Student: How does a binder grip a helical surface where small nonpolar side chains lie among charged ones? The target is a stress-response A/B barrel domain-containing protein from Rhodocyclales.

Target sequence: MAARQDEGAAGDAVRARPGGQGARICGGRVIHHLVLFRLRPGVAREDARLARVLAQMDELPGRIGLIRGWEHGWNLVADAQAWDYGLHAQFGDRAALEAYFDHPAHLPVLAQWEEIAELAFCDFEE

Starting binder, a 66-residue minibinder: GRLEKVKRVVREYEEDAERHGEMVEKIEKWLEKASGDEAEYYIEMIIQVLEVFIEKVKRLIEELKQ

Predicted complex (target, then binder):
Amino acid sequence: MAARQDEGAAGDAVRARPGGQGARICGGRVIHHLVLFRLRPGVAREDARLARVLAQMDELPGRIGLIRGWEHGWNLVADAQAWDYGLHAQFGDRAALEAYFDHPAHLPVLAQWEEIAELAFCDFEE
Amino acid sequence: GRLEKVKRVVREYEEDAERHGEMVEKIEKWLEKASGDEAEYYIEMIIQVLEVFIEKVKRLIEELKQ
């Protein structure tokens, strides 16, 4: 979701799916867009801004035909290294991912997230 | 101190202004190729980006008042 235009393979503990050997699309590779969100100090889970942005995130697959996979949710395991929320999105190719970054439906959601959270991301092909 | 807070607020304002301006500019490029309901949707998206920026600016102003 809230990826920058500077694309790096660098990432850390965000789990790519190990058990299925990645995407099972044998005839084509898929771009995986992983985003971690860490709420800024003072932002509670009951914050109205958070409720609004989460609802708008659910609308993005219906607005942006480039999206091939869309899953997100709260961190389940307490740990000093854990972030609060995660998004896993999928795209058909790098051009689709780049068009998503700049898509009009995505940009307000990105702006809203950036107000209340720190973002980290990793984009990779498999 | 107070000066450090002011410097941080100014820097955040400058970064926010540039970021949101870039977002609006990108949506505007899509709008140039749109018509009818699609164009109206993109205008609404520009409005939403601008509204987020206004709220960020209001927060920065409140920080300076403290």

Tutor: It has to cover the nonpolar part while accommodating the charges. Here two binder helices lie over the target's Pro104, Leu107, Pro108 and Ala111, flanked by its acidic Asp102, Glu114 and Glu115. All structures and binding effects we discuss come from computation, not measurement.

Student: What happens if the binder changes isoleucine 27 to lysine and valine 52 to alanine?

Tutor: The isoleucine, in helix 1, rests on the target's Pro104 and Leu107; the valine, in helix 2, meets Ala111 and Gln112. Predicted affinity falls sharply, and no reliable bound arrangement emerges. Burying a charge or losing nonpolar contact could be responsible, so the starting binder remains the working design.

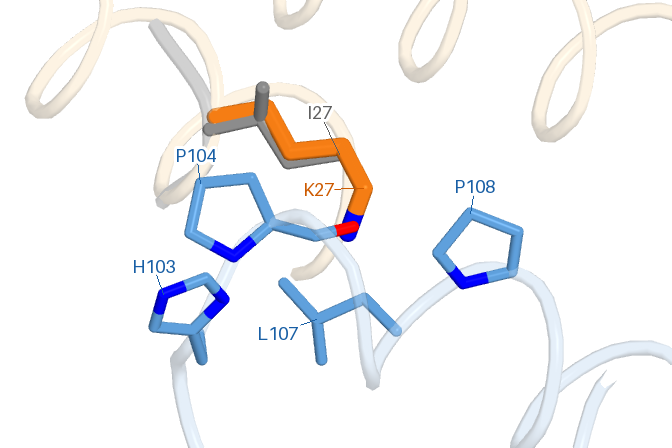
Isoleucine 27 to lysine, overlaid on the earlier pose near Pro104 and Leu107, with the old side chain gray, the new one orange and target residues blue. In every panel, a dashed line is a polar contact in that particular model; the discussion ignores those that don't recur across predictions.

Student: What about glutamate 55 to phenylalanine?

Tutor: This helix 2 glutamate only grazes the target's Glu115. The candidate is a poorer predicted binder. The ring lies against Glu115, but a carboxylate probably offers it little reward.

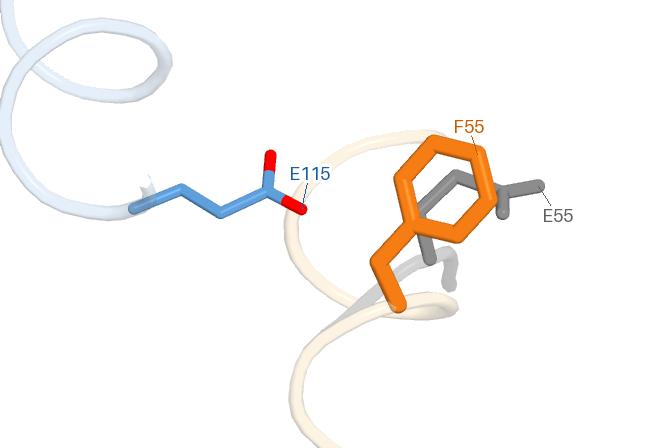
Glutamate 55 to phenylalanine, beside target Glu115.

Student: And methionine 45 to alanine with valine 49 to isoleucine?

Tutor: Both are in helix 2, the methionine covering the target's Pro104 and Pro108, the valine just Pro108. The pair is predicted to be neutral and is not kept. Alanine retains only Pro108, while isoleucine adds Leu107, so loss and gain may cancel.

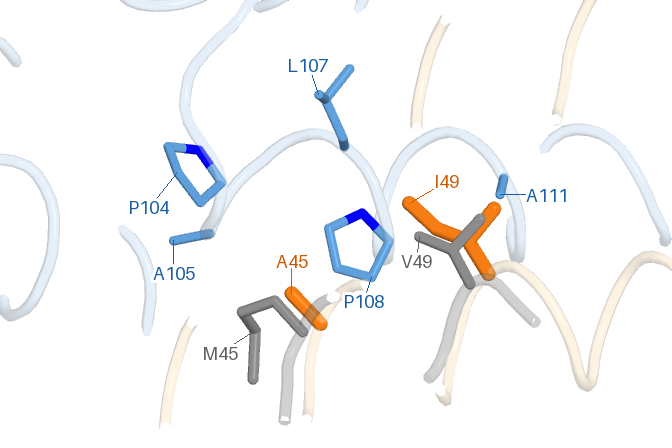
Methionine 45 to alanine and valine 49 to isoleucine, near target Pro104, Leu107 and Pro108.

Student: Suppose we take methionine 45 to lysine.

Tutor: Again the methionine starts on both target prolines. Predicted affinity holds steady, and the working design stands. Lysine touches both too, presumably using its hydrocarbon stem while its charge stays in water.

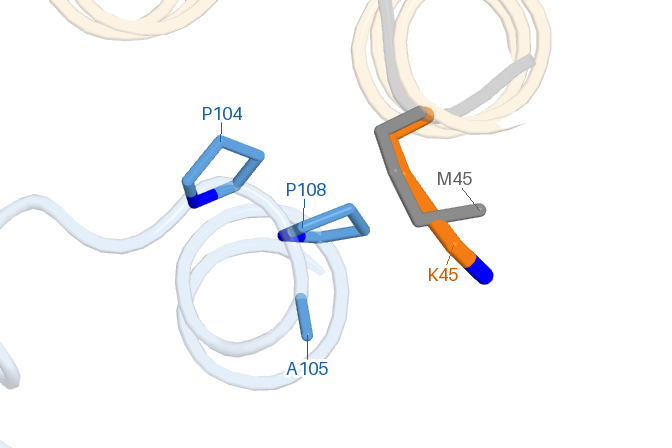
Methionine 45 to lysine, near target Pro104 and Pro108.

Student: How about lysine 26 to tryptophan with tyrosine 42 to phenylalanine?

Tutor: The helix 1 lysine lies against the target's Leu107 and forms a salt bridge with Asp102; the helix 2 tyrosine sits on Pro104. Together the replacements are expected to hurt. Tryptophan keeps both neighbors and hydrogen-bonds to Asp102's backbone, and phenylalanine stays on Pro104. The lost charge pair may be the cost, though the missing hydroxyl could contribute.

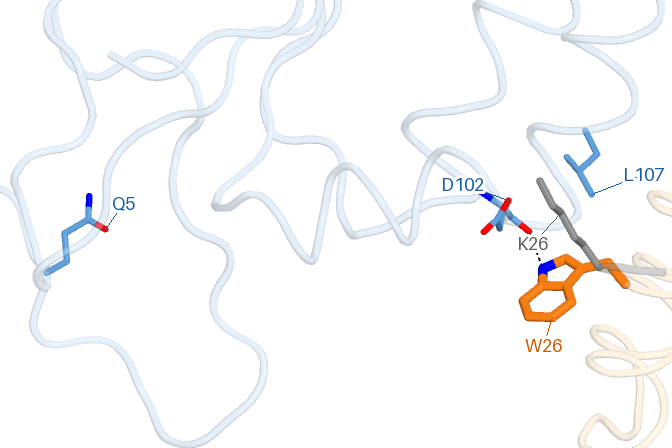
Lysine 26 to tryptophan, near target Asp102 and Leu107.

Student: What of tyrosine 41 to phenylalanine with methionine 45 to glutamine?

Tutor: The helix 2 tyrosine leans on the target's Arg63 and Ala105, and the methionine on the two prolines. Predicted affinity rises, and this becomes the working design. Both new residues keep the same partners, so the contacts neither explain the gain nor single out its source.

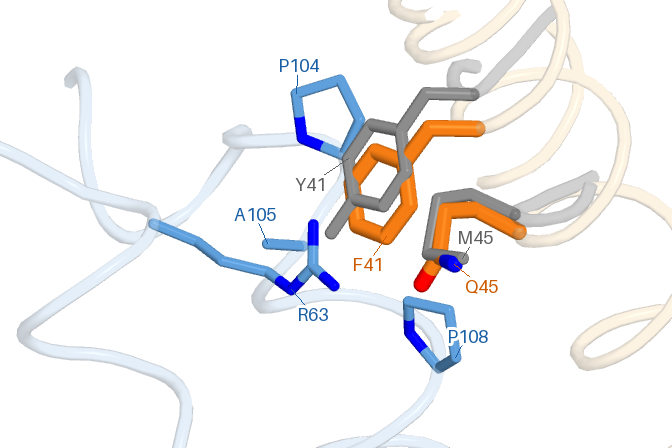
Tyrosine 41 to phenylalanine and methionine 45 to glutamine, near target Arg63, Pro104, Ala105 and Pro108.

Student: And valine 10 to isoleucine?

Tutor: This helix 1 valine has no consistent contact with the target. The replacement is predicted to be neutral, and we leave it behind. Isoleucine makes no steady contact either, which is probably why.

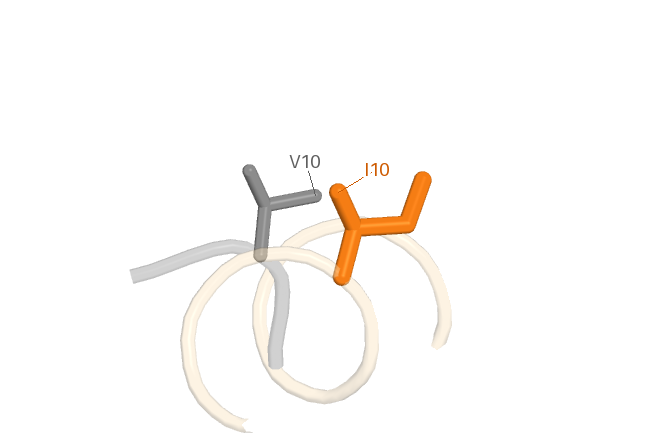
Valine 10 to isoleucine, with no target residue close enough to draw.

Student: Take tyrosine 42 to lysine with glutamate 55 to threonine.

Tutor: The tyrosine covers the target's Pro104, and the glutamate brushes Glu115. This is a far poorer predicted binder, with no dependable pose. Aromatic rings stack well on proline, so I suspect the lost tyrosine, but threonine's part cannot be separated.

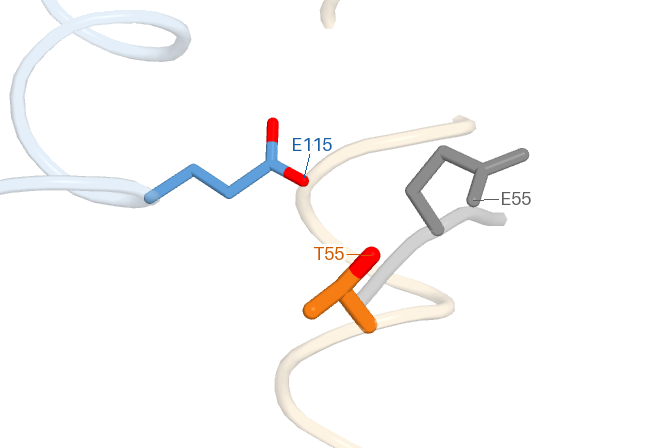
Glutamate 55 to threonine, beside target Glu115.

Student: What about isoleucine 27 to serine with phenylalanine 41 to tyrosine?

Tutor: The isoleucine touches the target's Pro104 and Leu107, the phenylalanine Arg63 and Ala105. Predicted affinity is about unchanged, so neither is adopted. Tyrosine keeps the ring's partners, while serine retains only Pro104. Other contacts shift, with binder Val49 reaching Leu107 and binder Trp30 reaching Ala99, perhaps compensating.

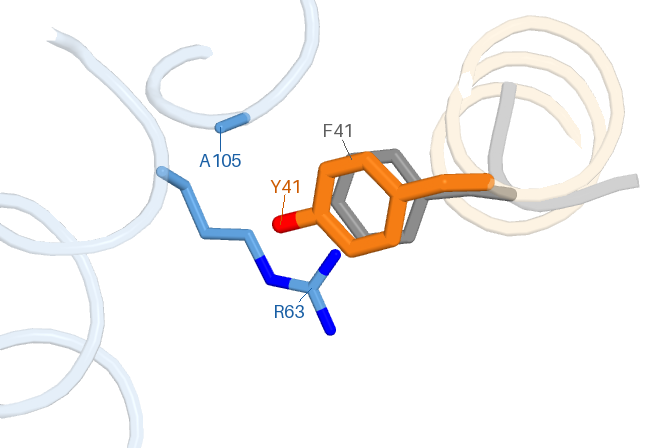
Phenylalanine 41 to tyrosine, near target Arg63 and Ala105.

Student: And glutamine 45 to isoleucine?

Tutor: The glutamine spans the target's Pro104 and Pro108. This is expected to reduce affinity greatly, and the complex can no longer be modelled with confidence. Since methionine, lysine, glutamine and, in a pair, alanine are all tolerated, isoleucine's branching beside the backbone may crowd the prolines.

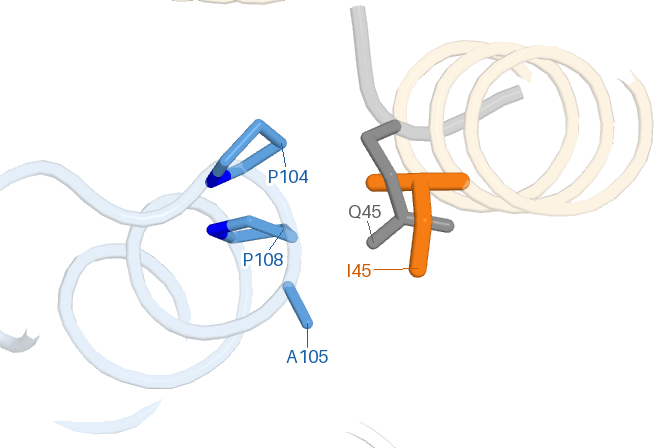
Glutamine 45 to isoleucine, near target Pro104 and Pro108.

Student: How does histidine 20 to lysine fare?

Tutor: The helix 1 histidine hardly reaches the target's Ala111. The candidate is a better predicted binder, so Lys20 joins the working design. Its longer chain settles against Ala111, and its positive charge plausibly suits nearby Glu115.

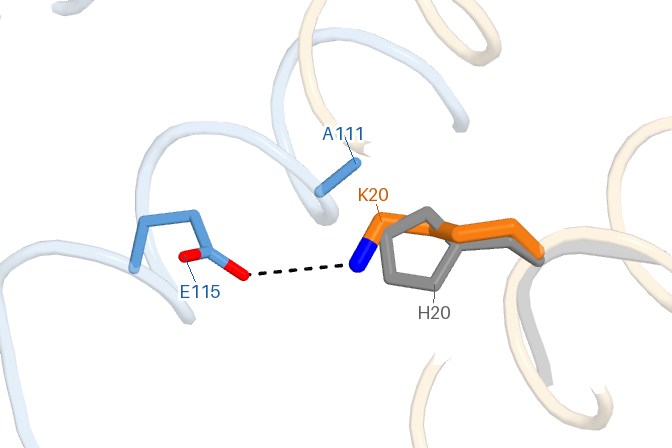
Histidine 20 to lysine, near target Ala111 and Glu115.

Student: What about tyrosine 42 to serine?

Tutor: That ring rests on the target's Pro104. Predicted affinity falls steeply, leaving no trustworthy pose. Serine keeps a hydroxyl but lacks the ring, which suggests that covering the proline is what matters, and fits the earlier result with lysine.

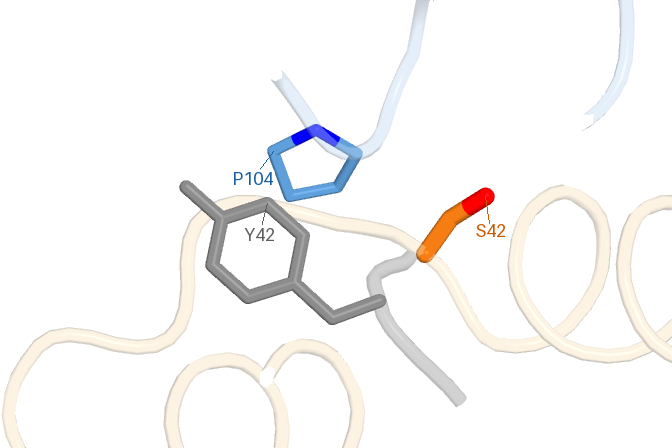
Tyrosine 42 to serine, overlaid on the earlier pose beside target Pro104.

Student: And phenylalanine 41 to isoleucine?

Tutor: The phenylalanine contacts the target's Arg63 and Ala105. The replacement is predicted to be deleterious. Isoleucine holds no steady contact, so it seems to lack the reach of either aromatic residue.

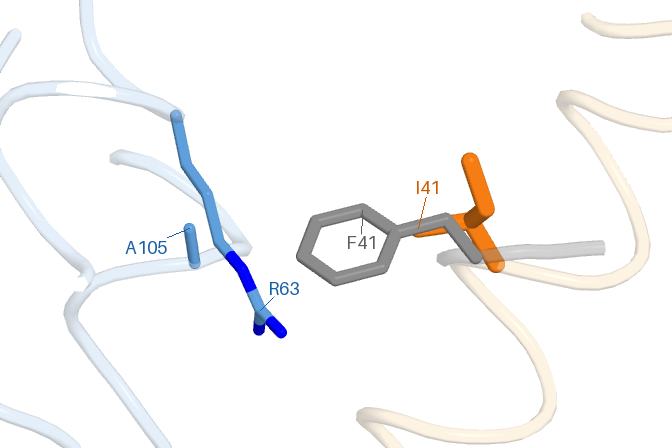
Phenylalanine 41 to isoleucine, near target Arg63 and Ala105.

Student: Consider tryptophan 30 to methionine with valine 49 to phenylalanine.

Tutor: The helix 1 tryptophan lies over the target's His103 and Pro104 and hydrogen-bonds to Asp102's backbone; the valine meets Pro108. The pair is expected to hurt badly, and no convincing complex forms. Methionine cannot donate that hydrogen bond and phenylalanine may be too bulky, so either could be at fault.

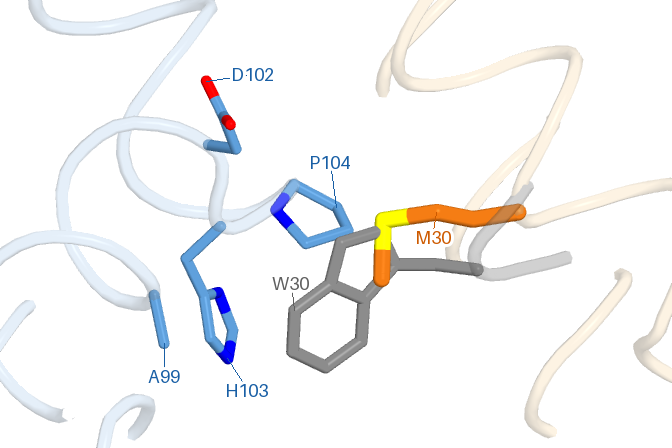
Tryptophan 30 to methionine, near target Asp102, His103 and Pro104.

Student: What does aspartate 16 to serine do?

Tutor: This helix 1 aspartate puts a negative charge close to the target's Glu115. The replacement is expected to enhance affinity and enters the working design. Serine scarcely meets Glu115, so relief of repulsion is the likely reason. Elsewhere, binder Glu55 gains a salt bridge with the target's Arg52, binder Arg59 trades its bridge with Glu115 for contact with Arg49, and binder Lys20 leaves Ala111.

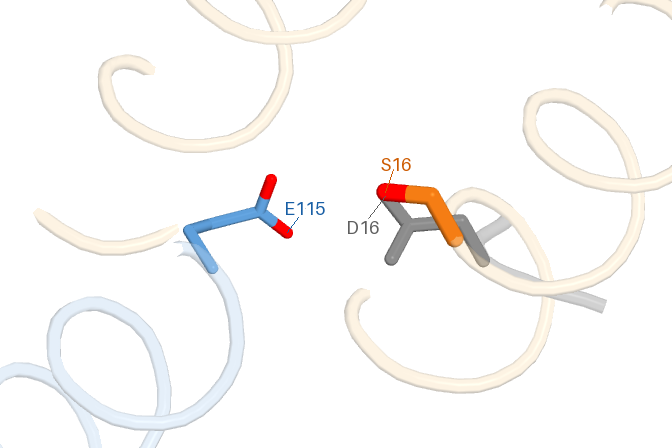
Aspartate 16 to serine, beside target Glu115.

Student: And lysine 20 to phenylalanine?

Tutor: The lysine now forms a salt bridge with the target's Glu115. Predicted affinity falls. The ring touches Glu115 but cannot pair with its charge, and binder Met23 slips off Leu107. Binder Arg59 regains its bridge to Glu115, apparently without making up the difference.

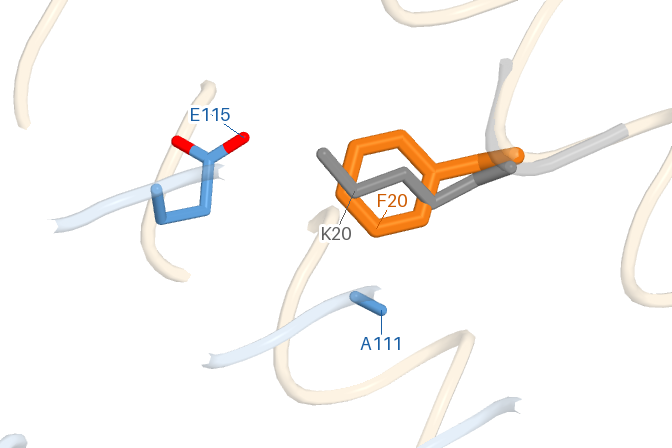
Lysine 20 to phenylalanine, near target Ala111 and Glu115.

Student: What about methionine 23 to leucine?

Tutor: This helix 1 methionine stretches across the target's Leu107, Leu110 and Ala111. The replacement is predicted to be neutral, and methionine stays. Leucine keeps only Ala111, which binder Lys20 also touches again; the contacts don't really explain why so little changes.

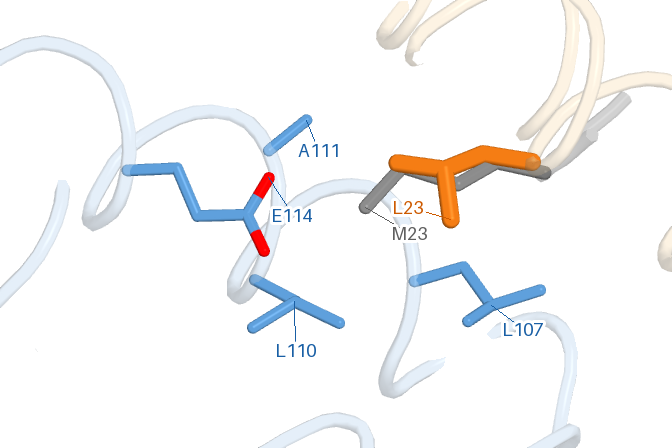
Methionine 23 to leucine, near target Leu107, Leu110 and Ala111.

Student: And methionine 23 to alanine with lysine 26 to glutamate?

Tutor: The methionine covers those same three residues, while the lysine touches the target's Leu107 and pairs with Asp102. The result is a poorer predicted binder. Alanine reaches only Leu107, and glutamate keeps the lysine's neighbors but sets like charges together. Both lost coverage and repulsion may contribute.

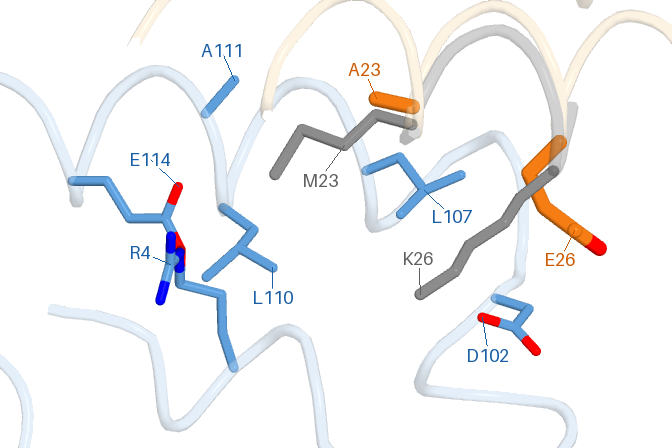
Methionine 23 to alanine and lysine 26 to glutamate, near target Asp102, Leu107, Leu110 and Ala111.

Student: How about lysine 56 to tyrosine?

Tutor: This helix 2 lysine lies along the target's Glu115 and forms a salt bridge with it. The replacement is expected to reduce affinity. Tyrosine keeps the contact without the charge pairing, and binder Glu55 loses its bridge to Arg52. Those two losses probably account for it.

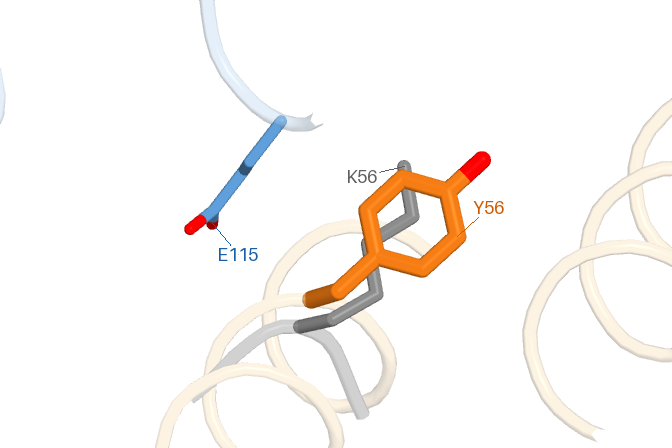
Lysine 56 to tyrosine, beside target Glu115.

Student: Which design comes out best overall?

Tutor: The one carrying aspartate 16 to serine, histidine 20 to lysine, tyrosine 41 to phenylalanine and methionine 45 to glutamine. It is a far better predicted binder than the start, with a confidently modelled interface.

Its sequence: GRLEKVKRVVREYEESAERKGEMVEKIEKWLEKASGDEAEFYIEQIIQVLEVFIEKVKRLIEELKQ

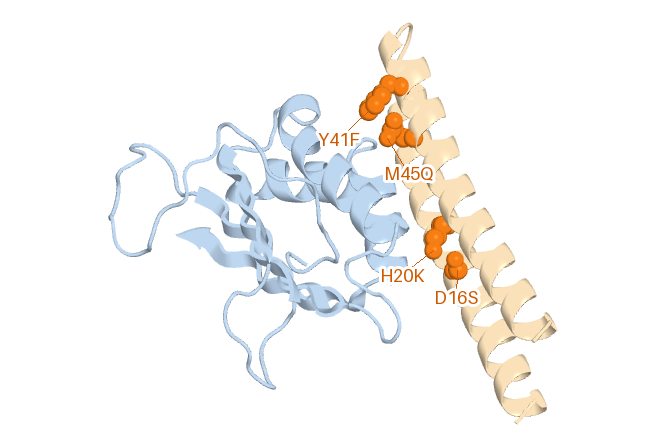
The whole final complex, with the target pale blue, the binder pale orange and side chains that differ from the start as orange spheres.

Student: So what does this target want from a binder?

Tutor: The predictions favor aromatic cover around the target's Pro104 and Ala105: binder Tyr42, a ring at 41, and probably Trp30 with its hydrogen bond to the target backbone. They favor an unbranched side chain at binder position 45, over the two prolines. Binder Met23, Ile27, Val49 and Val52 cover the nonpolar strip, though leucine at 23 is tolerated, as are serine at 27 and isoleucine at 49 in their respective pairs.

At the acidic edges, they favor binder lysines at 20 and 56 facing the target's Glu115, a neutral residue at 16, and probably Lys26 facing Asp102. Binder Arg19 and Glu55 add salt bridges to the target's Glu114 and Arg52. The predictions argue against losing the ring at binder position 42, placing isoleucine at 41 or 45, crowding the target's carboxylates with negative charge, and putting aromatic rings against Glu115.